# Tuning an antibody Fv against acyl carrier protein

The starting design is an antibody Fv that sits on a largely helical surface of its target, acyl carrier protein.

Target sequence: MNRAQARAAVHLLIRHWLDEPVDFDDQNGLSELGLDRDDIEALLWRLEDRFDLGVLPREEQRALGQLERVDDLVQWLLEKARQNQD

Starting design: VH: EVQLVQSGAEVKKPGSSVKVSCKASGGNFRKTAISWVRQAPGQGLEWMGGIDPVEGTINYAQKFQGRVTITADESTSTAYMELSSLRSEDTAVYYCARSDPYSPNLMASWGQGTLVTVSS VL: NFMLTQPHSVSESPGKTVTISCTRSSGKINPNRVYWYQQRPGSAPTTVIYRGINRPSGVPDRFSGSIDSSSNSASLTISGLKTEDEADYYCQSYDSSLGRLVFGGGTKLTVL

Co-folded model of the target and the binder:
């Protein structure tokens, strides 16, 4: 998975998750878009399921404490996808 | 708490169709994936297909492609499964199951089941 | 495309421990994609383990899940067996390439 693919997957999922169409980019804050902690956790789980990622619960909780912007979620997905290929 | 209530038992003739409904209460139906799973008498669970409104996808098991149609109506919070060209081997209990909103592949809640009997 | 293989049946006495295996035929098993369901006779299935090792609220801690990556398998372990545990048990995973769920063939647990 390259960055363009990861970015596309994250952007599509967020657009579909939001109740109203909102233009955003990688620099937008997740909470600024109206995504609370439960929403972000749901997005992580859906990305893990879609890409068959083996992410441990402890790793998920750490990520939830660090994810602030859309780009953070893109980078997280890229990192986990690379680890899963091992 | 999320509950799934299915339509009642049906007796069908070979060659006909059946449409089973699955009404969800509680939770956010727009973000809810629904799977359909059947179980023939004395047999295991067999996934038929599912609909995920968040992903915008409908997937069917290869065995049922061409005979099964899965739909959902957000306004009534109801999913439907229609199986056509019924045969006696389609006699089974048909379950709907919804995902956890946060894990679309976990069947967190199951309906009570709908017995469909196909006999002449 | 993969299959999940379970033993057809297992049996054990009350108070003892059983382990039910679930082996993935191809591709690496993903611990976060293994789910276990209990189906008592005449009832709908209920979830006893999700994402490999987690118990839903209300499921006794004598139910546990584990993953063995070397054998490419998951296991459901039930300790302190009770007669009420007599049921069919199914493992389930997800085939991301086809967007579909995959069930194991099921295991009948008899408590003697």
């Amino acid at each position: 998975m390259n960055r363009a693919q990861a970015r596309a997957a994250v952007h599509l999922l967020i657009r579909h998750w939001l109740d109203e169409p909102v233009d955003f980019d990688d620099q937008n804050g997740l909470s600024e878009l109206g995504l609370d902690r439960d929403d972000i956790e749901a997005l992580l789980w859906r990305l893990e399921d879609r890409f068959d990622l083996g992410v441990l619960p402890r790793e998920e909780q750490r990520a939830l404490g660090q994810l602030e912007r859309v780009d953070d979620l893109v980078q997280w997905l890229l990192e986990k996808a690379r680890q899963n290929q091992d | 708490e999320v509950q799934l209530v299915q339509s009642g038992a049906e007796v069908k003739k070979p060659g006909s169709s059946v449409k089973v409904s699955c009404k969800a209460s509680g939770g956010n139906f727009r973000k809810t994936a629904i799977s359909w799973v059947r179980q023939a008498p004395g047999q295991g669970l067999e996934w038929m297909g599912g609909i995920d409104p968040v992903e915008g996808t409908i997937n069917y098991a290869q065995k049922f492609q061409g005979r099964v149609t899965i739909t959902a109506d957000e306004s009534t919070s109801t999913a439907y499964m229609e199986l056509s060209s019924l045969r006696s081997e389609d006699t089974a209990v048909y379950y709907c199951a919804r995902s956890d909103p946060y894990s679309p592949n976990l069947m967190a809640s199951w309906g009570q089941g709908t017995l469909v009997t196909v006999s002449s | 495309n993969f299959m999940l293989t379970q033993p057809h049946s297992v049996s054990e006495s009350p108070g003892k421990t059983v382990t039910i295996s679930c082996t993935r035929s191809s591709g690496k098993i993903n611990p976060n994609r293994v789910y276990w369901y209990q189906q008592r006779p005449g009832s709908a299935p209920t979830t006893v383990i999700y994402r490999g090792i987690n118990r839903p609220s209300g499921v006794p801690d004598r139910f546990s899940g584990s993953i063995d990556s070397s054998s490419n398998s998951a296991s459901l372990t039930i300790s302190g067996l009770k007669t009420e545990d007599e049921a069919d048990y199914y493992c389930q995973s997800y085939d991301s390439s086809l967007g579909r769920l995959v069930f194991g063939g099921g295991t009948k647990l008899t408590v003697l």

Binder residues are labelled heavy or light and numbered sequentially along each chain. The heavy loops reach the target's H16 to D19 stretch and the helix bearing W45, R46 and D49. The light loops meet an acidic region that includes target E48, D49, D52 and E60.

All structures and binding outcomes here are computed, and none has been measured. Each step makes a mutation in the incumbent, the best design so far.

## 1. Light R51H

Light R51, in CDR-L2, rests against target W45 and forms salt bridges with E48 and E60. What happens when histidine takes its place?

Predicted affinity is lower, and the starting design stays. The variant has no reliable pose, but a shorter, mostly neutral histidine would probably struggle to maintain those salt bridges.

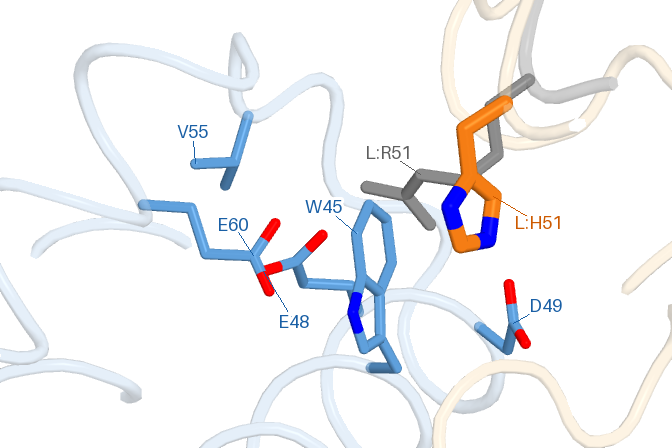
Light R51H, with the old side chain gray, the new one orange, and target W45, E48, D49, V55 and E60 blue. Here and below, any dashes link polar atoms that lie close in one sampled model; a bond that most other predictions lack is treated as absent in the text.

## 2. Light R33L

In CDR-L1, light R33 lies against target D49 and D52, pairs with their charges, and hydrogen bonds to the backbone of E48 and D49. How does leucine compare?

Predicted affinity is much higher, and this variant becomes the incumbent. Leucine simply packs against D49, while heavy P101 gains contact with target W17 and a backbone hydrogen bond to R46. The smaller side chain may let the whole interface settle better.

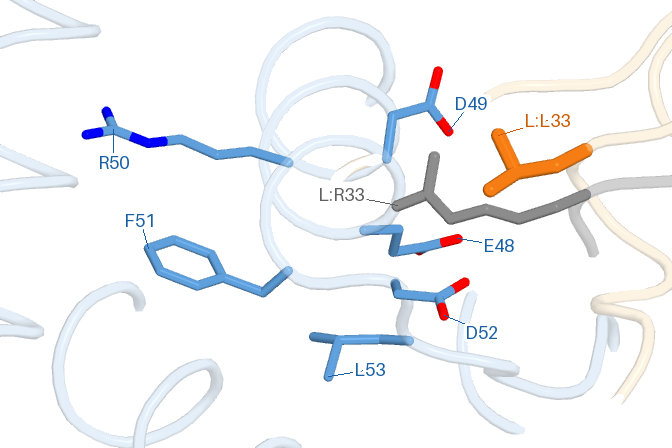
Light R33L beside target E48, D49, D52 and their neighbours.

## 3. Heavy Y102W

Heavy Y102, in CDR-H3, touches target W17, D38, A42 and W45. What does tryptophan do here?

It gives a much lower predicted affinity, so tyrosine remains. The larger ring may be hard to accommodate, though without a dependable pose this is conjecture.

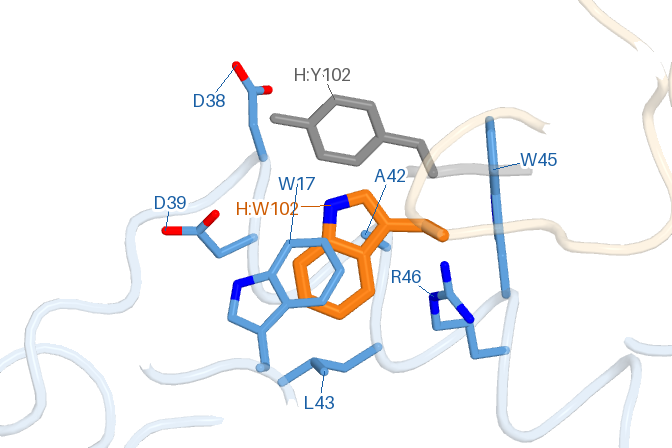
Heavy Y102W, laid onto the earlier design's pose, near target W17, D38, A42 and W45.

## 4. Heavy V54L

Heavy V54, in CDR-H2, leans on target R46 and hydrogen bonds through its backbone to H16. What follows a change to leucine?

Predicted affinity is higher, and the mutation joins light R33L in the incumbent. Leucine keeps valine's contacts and adds packing against target H16 and W17. Its longer reach probably fills space that valine leaves open.

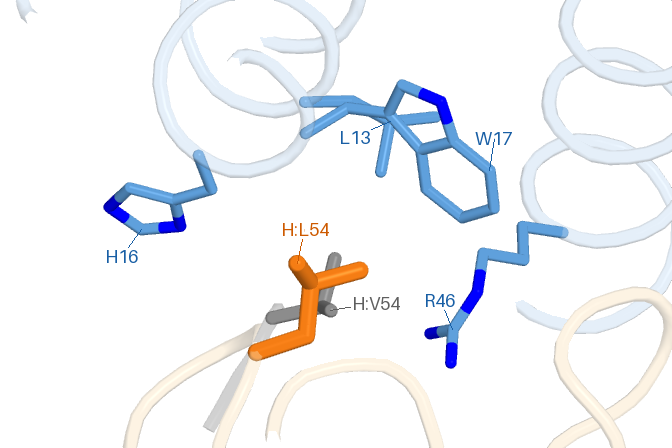
Heavy V54L among target L13, H16, W17 and R46.

## 5. Light L33R

Light L33 sits against target D49. With heavy L54 now in place, what does restoring arginine do?

The result is a much lower predicted affinity, and leucine stays. Arginine bonds to the backbone of target D49 and forms a salt bridge with D52. However, hydrogen bonds vanish between heavy N105 and target D49, and between light N30 and the target L53 backbone. Arginine appears to make its contacts at its neighbours' expense.

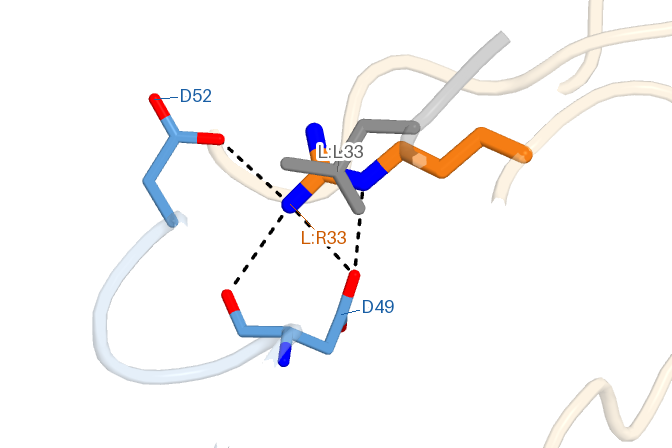
Light L33R with target D49 and D52.

## 6. Heavy N105H

Heavy N105, in CDR-H3, donates a hydrogen bond to target D49. How does histidine fare in that role?

Predicted affinity comes out lower, leaving the incumbent in place. Histidine keeps the bond and also presses against D49, but light R51 loses its salt bridge to target E60. Fitting the ring may disturb the light chain's placement.

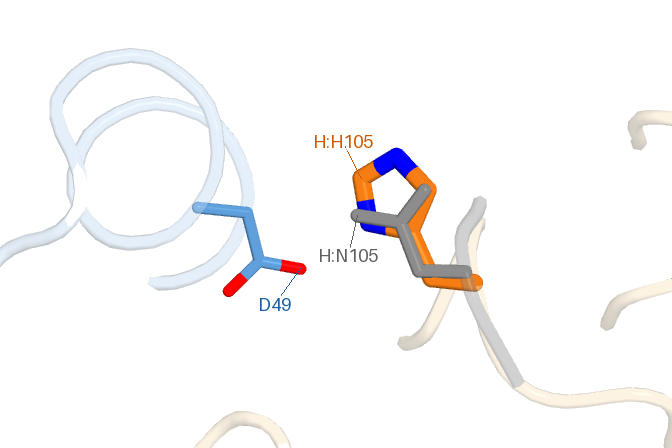
Heavy N105H next to target D49.

## 7. Light N32I

Light N32, in CDR-L1, hydrogen bonds to target E48 and the backbone of V55. What if it becomes isoleucine?

Predicted affinity is far lower, and asparagine is retained. Isoleucine touches E48, and light S96 gains contact with target D52. A hydrocarbon side chain cannot make the amide's hydrogen bonds, and the added packing apparently does not compensate.

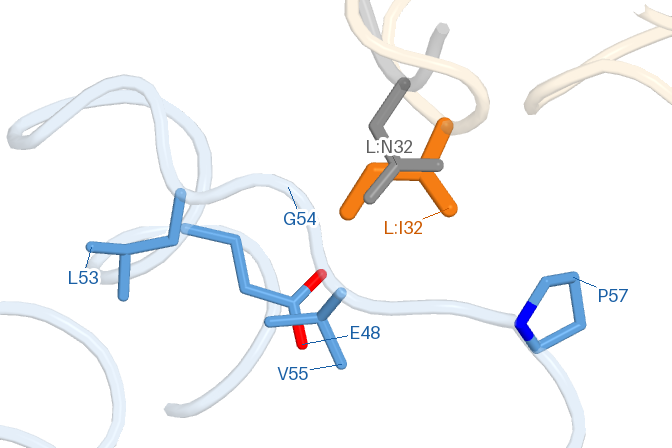
Light N32I near target E48, L53, G54, V55 and P57.

## 8. Light S96R

Light S96, in CDR-L3, only grazes target D49, R50 and D52. What is the effect of a long, positive arginine?

The variant has a much lower predicted affinity and is set aside. Arginine bonds to the backbone of target R50 and lies along R50, F51 and D52. These added contacts do not explain the result, although placing a positive charge beside R50 could be costly.

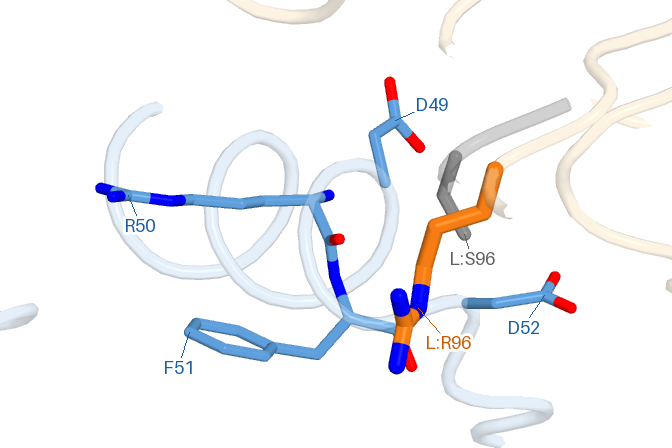
Light S96R alongside target D49, R50, F51 and D52.

## 9. Heavy K31Y

Heavy K31, in CDR-H1, lies against target W17, bonds to its backbone and forms a salt bridge with D19. Its own backbone bonds to target R46. How does tyrosine perform?

Predicted affinity is much lower, so lysine stays. Tyrosine preserves the W17 and R46 contacts but cannot pair with D19. Heavy R30 also loses its bond to the target W17 backbone, and light R51 its bridge to target E60. The missing charge probably matters, together with these indirect losses.

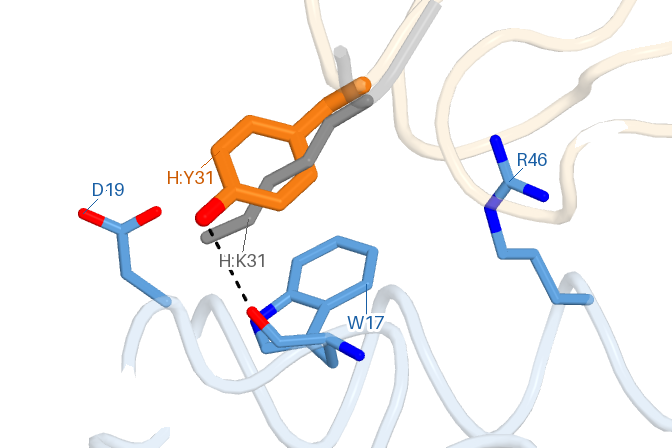
Heavy K31Y with target W17, D19 and R46.

## 10. Light R51F

In the incumbent, light R51 contacts target W45 and forms salt bridges with E48, D49 and E60. What comes of phenylalanine here?

A far lower predicted affinity follows, and the incumbent holds. No trustworthy pose emerges. Taken with the histidine result, this suggests that a ring near W45 cannot replace a long, positive side chain among the acids.

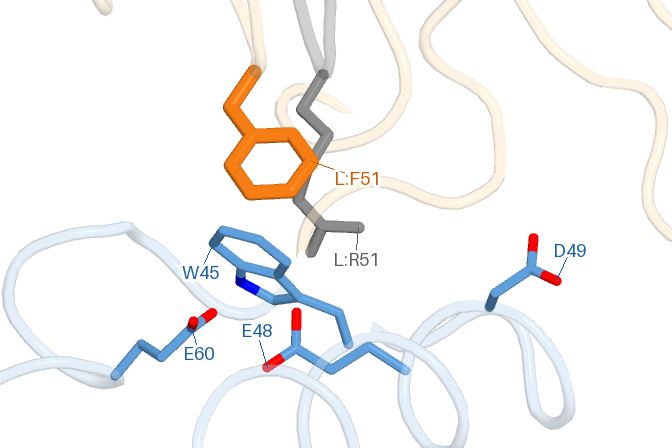
Light R51F with target W45, E48, D49 and E60.

## 11. Heavy L54N

Heavy L54 nestles against target H16, W17 and R46, with a backbone hydrogen bond to H16. How does asparagine, similar in size but polar, compare?

Its predicted affinity is lower, and leucine is kept. Of those contacts, only the one with R46 survives. Heavy R30 trades its bond to the target W17 backbone for one to L18, and salt bridges from heavy D52 to target R46 and light R51 to target E60 disappear. Nonpolar packing here seems to steady the wider interface.

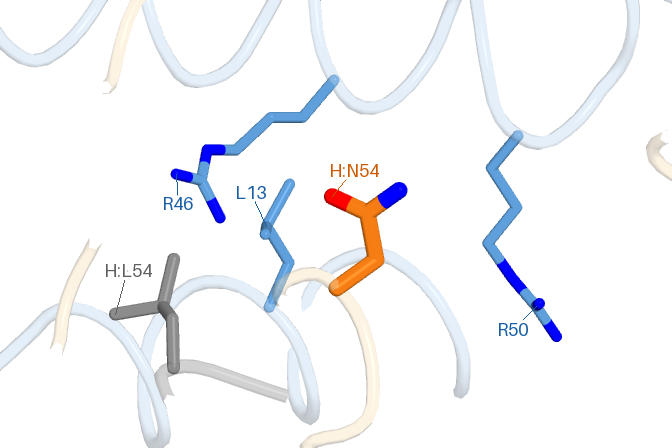
Heavy L54N, with the old binder laid onto the new pose, near target L13, R46 and R50.

## 12. Light N32L

Light N32 still bonds to target E48 and the V55 backbone. What does leucine, which branches differently from isoleucine, do here?

Predicted affinity is much lower than the incumbent's, so asparagine stays. Leucine lies against target G54, V55 and L56 but makes none of the hydrogen bonds. Since both hydrophobic replacements find packing and still fare poorly, the polar amide is likely what counts.

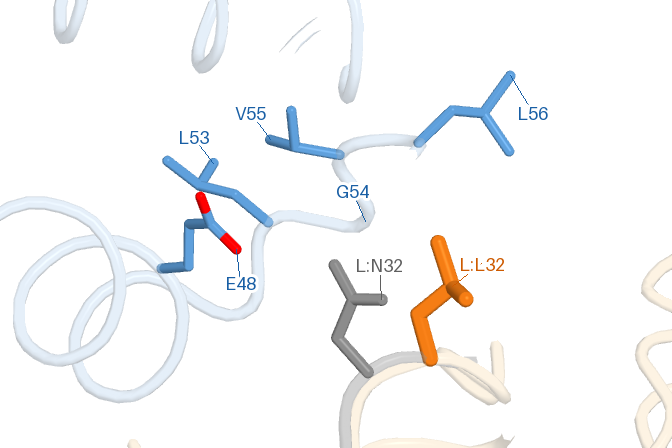
Light N32L beside target E48, L53, G54, V55 and L56.

## 13. Heavy R30K

Heavy R30, in CDR-H1, bonds to the backbone of target H16 and W17 and pairs with D19. What happens with lysine, which carries the same charge?

The mutation lowers predicted affinity and is dropped. Lysine merely brushes target H16 and L18, and heavy K31 loses its own bridge to D19. Arginine's broad guanidinium group, able to bond in several directions, seems to matter beyond its charge.

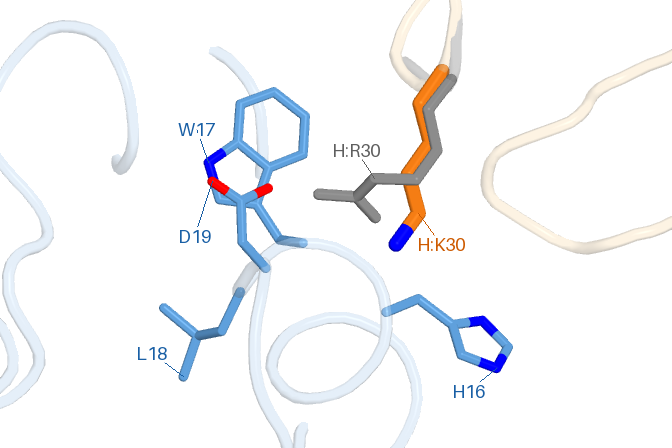
Heavy R30K near target H16, W17, L18 and D19.

## 14. Heavy L54E

Heavy L54 touches target H16, W17 and the positive R46. What does a negative glutamate bring?

Predicted affinity is lower, and leucine again remains. Glutamate forms salt bridges with target R46 and R50 and contacts L13, H16 and R46, while heavy R30 and P53 gain contacts nearby. Yet this position loses its W17 packing and its backbone bond to H16, and heavy D52 no longer pairs with target R46. Glutamate may be displacing an existing partner while paying to shed water.

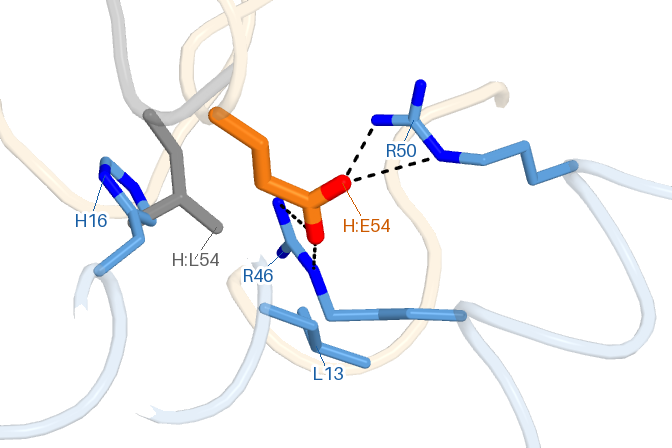
Heavy L54E, with the old binder laid onto the new pose, among target L13, H16, R46 and R50.

## 15. Heavy Y102K

Heavy Y102 now rests on target E41, A42 and W45. How does the design respond to lysine?

Predicted affinity is higher, making this the new incumbent. Lysine keeps contact with A42 and W45 and forms salt bridges with target D38 and E41. Its slim hydrocarbon stem probably stands in for the ring while its charged tip complements the acids.

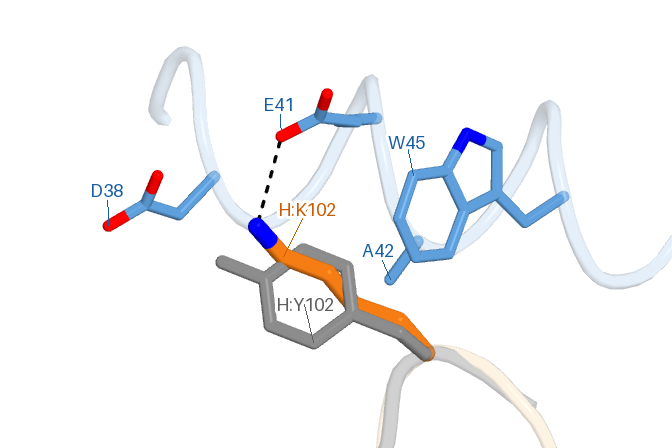
Heavy Y102K with target D38, E41, A42 and W45.

## 16. Light Y94L

Light Y94, in CDR-L3, makes only glancing contact with target D49. What is the effect of leucine?

Predicted affinity is essentially unchanged, and the incumbent keeps tyrosine. Leucine packs against D49, while light S96 gains a bond to that residue's backbone and contact with target D52. The contacts do not show why these additions bring no clear benefit.

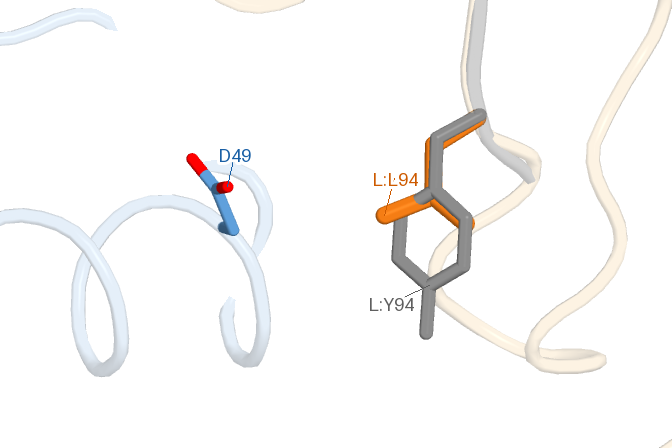
Light Y94L beside target D49.

## The final design and what the target wants

The best design carries light R33L, heavy V54L and heavy Y102K, and its predicted affinity is much higher than that of the start. Its interface is modelled with confidence.

Final design: VH: EVQLVQSGAEVKKPGSSVKVSCKASGGNFRKTAISWVRQAPGQGLEWMGGIDPLEGTINYAQKFQGRVTITADESTSTAYMELSSLRSEDTAVYYCARSDPKSPNLMASWGQGTLVTVSS VL: NFMLTQPHSVSESPGKTVTISCTRSSGKINPNLVYWYQQRPGSAPTTVIYRGINRPSGVPDRFSGSIDSSSNSASLTISGLKTEDEADYYCQSYDSSLGRLVFGGGTKLTVL

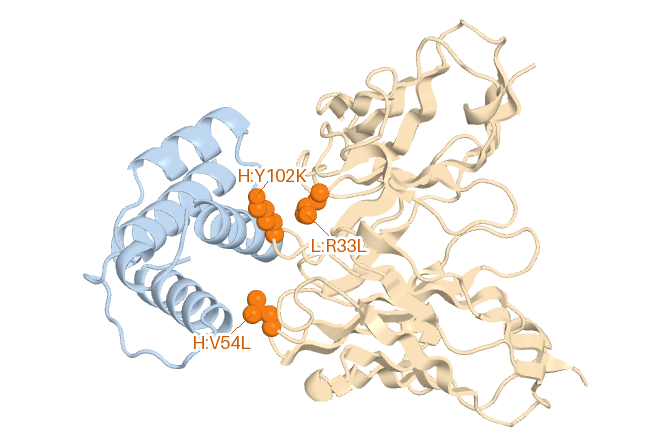
The final complex, with the target pale blue, the binder pale orange and the side chains that differ from the start as orange spheres.

The predictions favor positive side chains at particular acidic sites: heavy R30 and K31 at target D19, heavy K102 at target D38 and E41, and light R51 at target E48, D49 and E60. Heavy D52 supplies the opposite charge for target R46.

They favor leucine at heavy 54, against target H16, W17 and R46, and at light 33, against target D49. Small amides provide hydrogen bonds, with light N32 reaching target E48 and the V55 backbone, and heavy N105 reaching target D49. Light N30 bonds similarly to target D52 and the L53 backbone, although neither it nor heavy D52 is varied here.

The predictions disfavor rings in place of heavy K31, heavy N105 or light R51, tryptophan at heavy 102, hydrophobic replacements for light N32, polar replacements for heavy L54, and even lysine for heavy R30. Despite the nearby acids, they also disfavor arginine at light 33 and 96. A new salt bridge or extra packing is best judged together with what the rest of the interface gives up.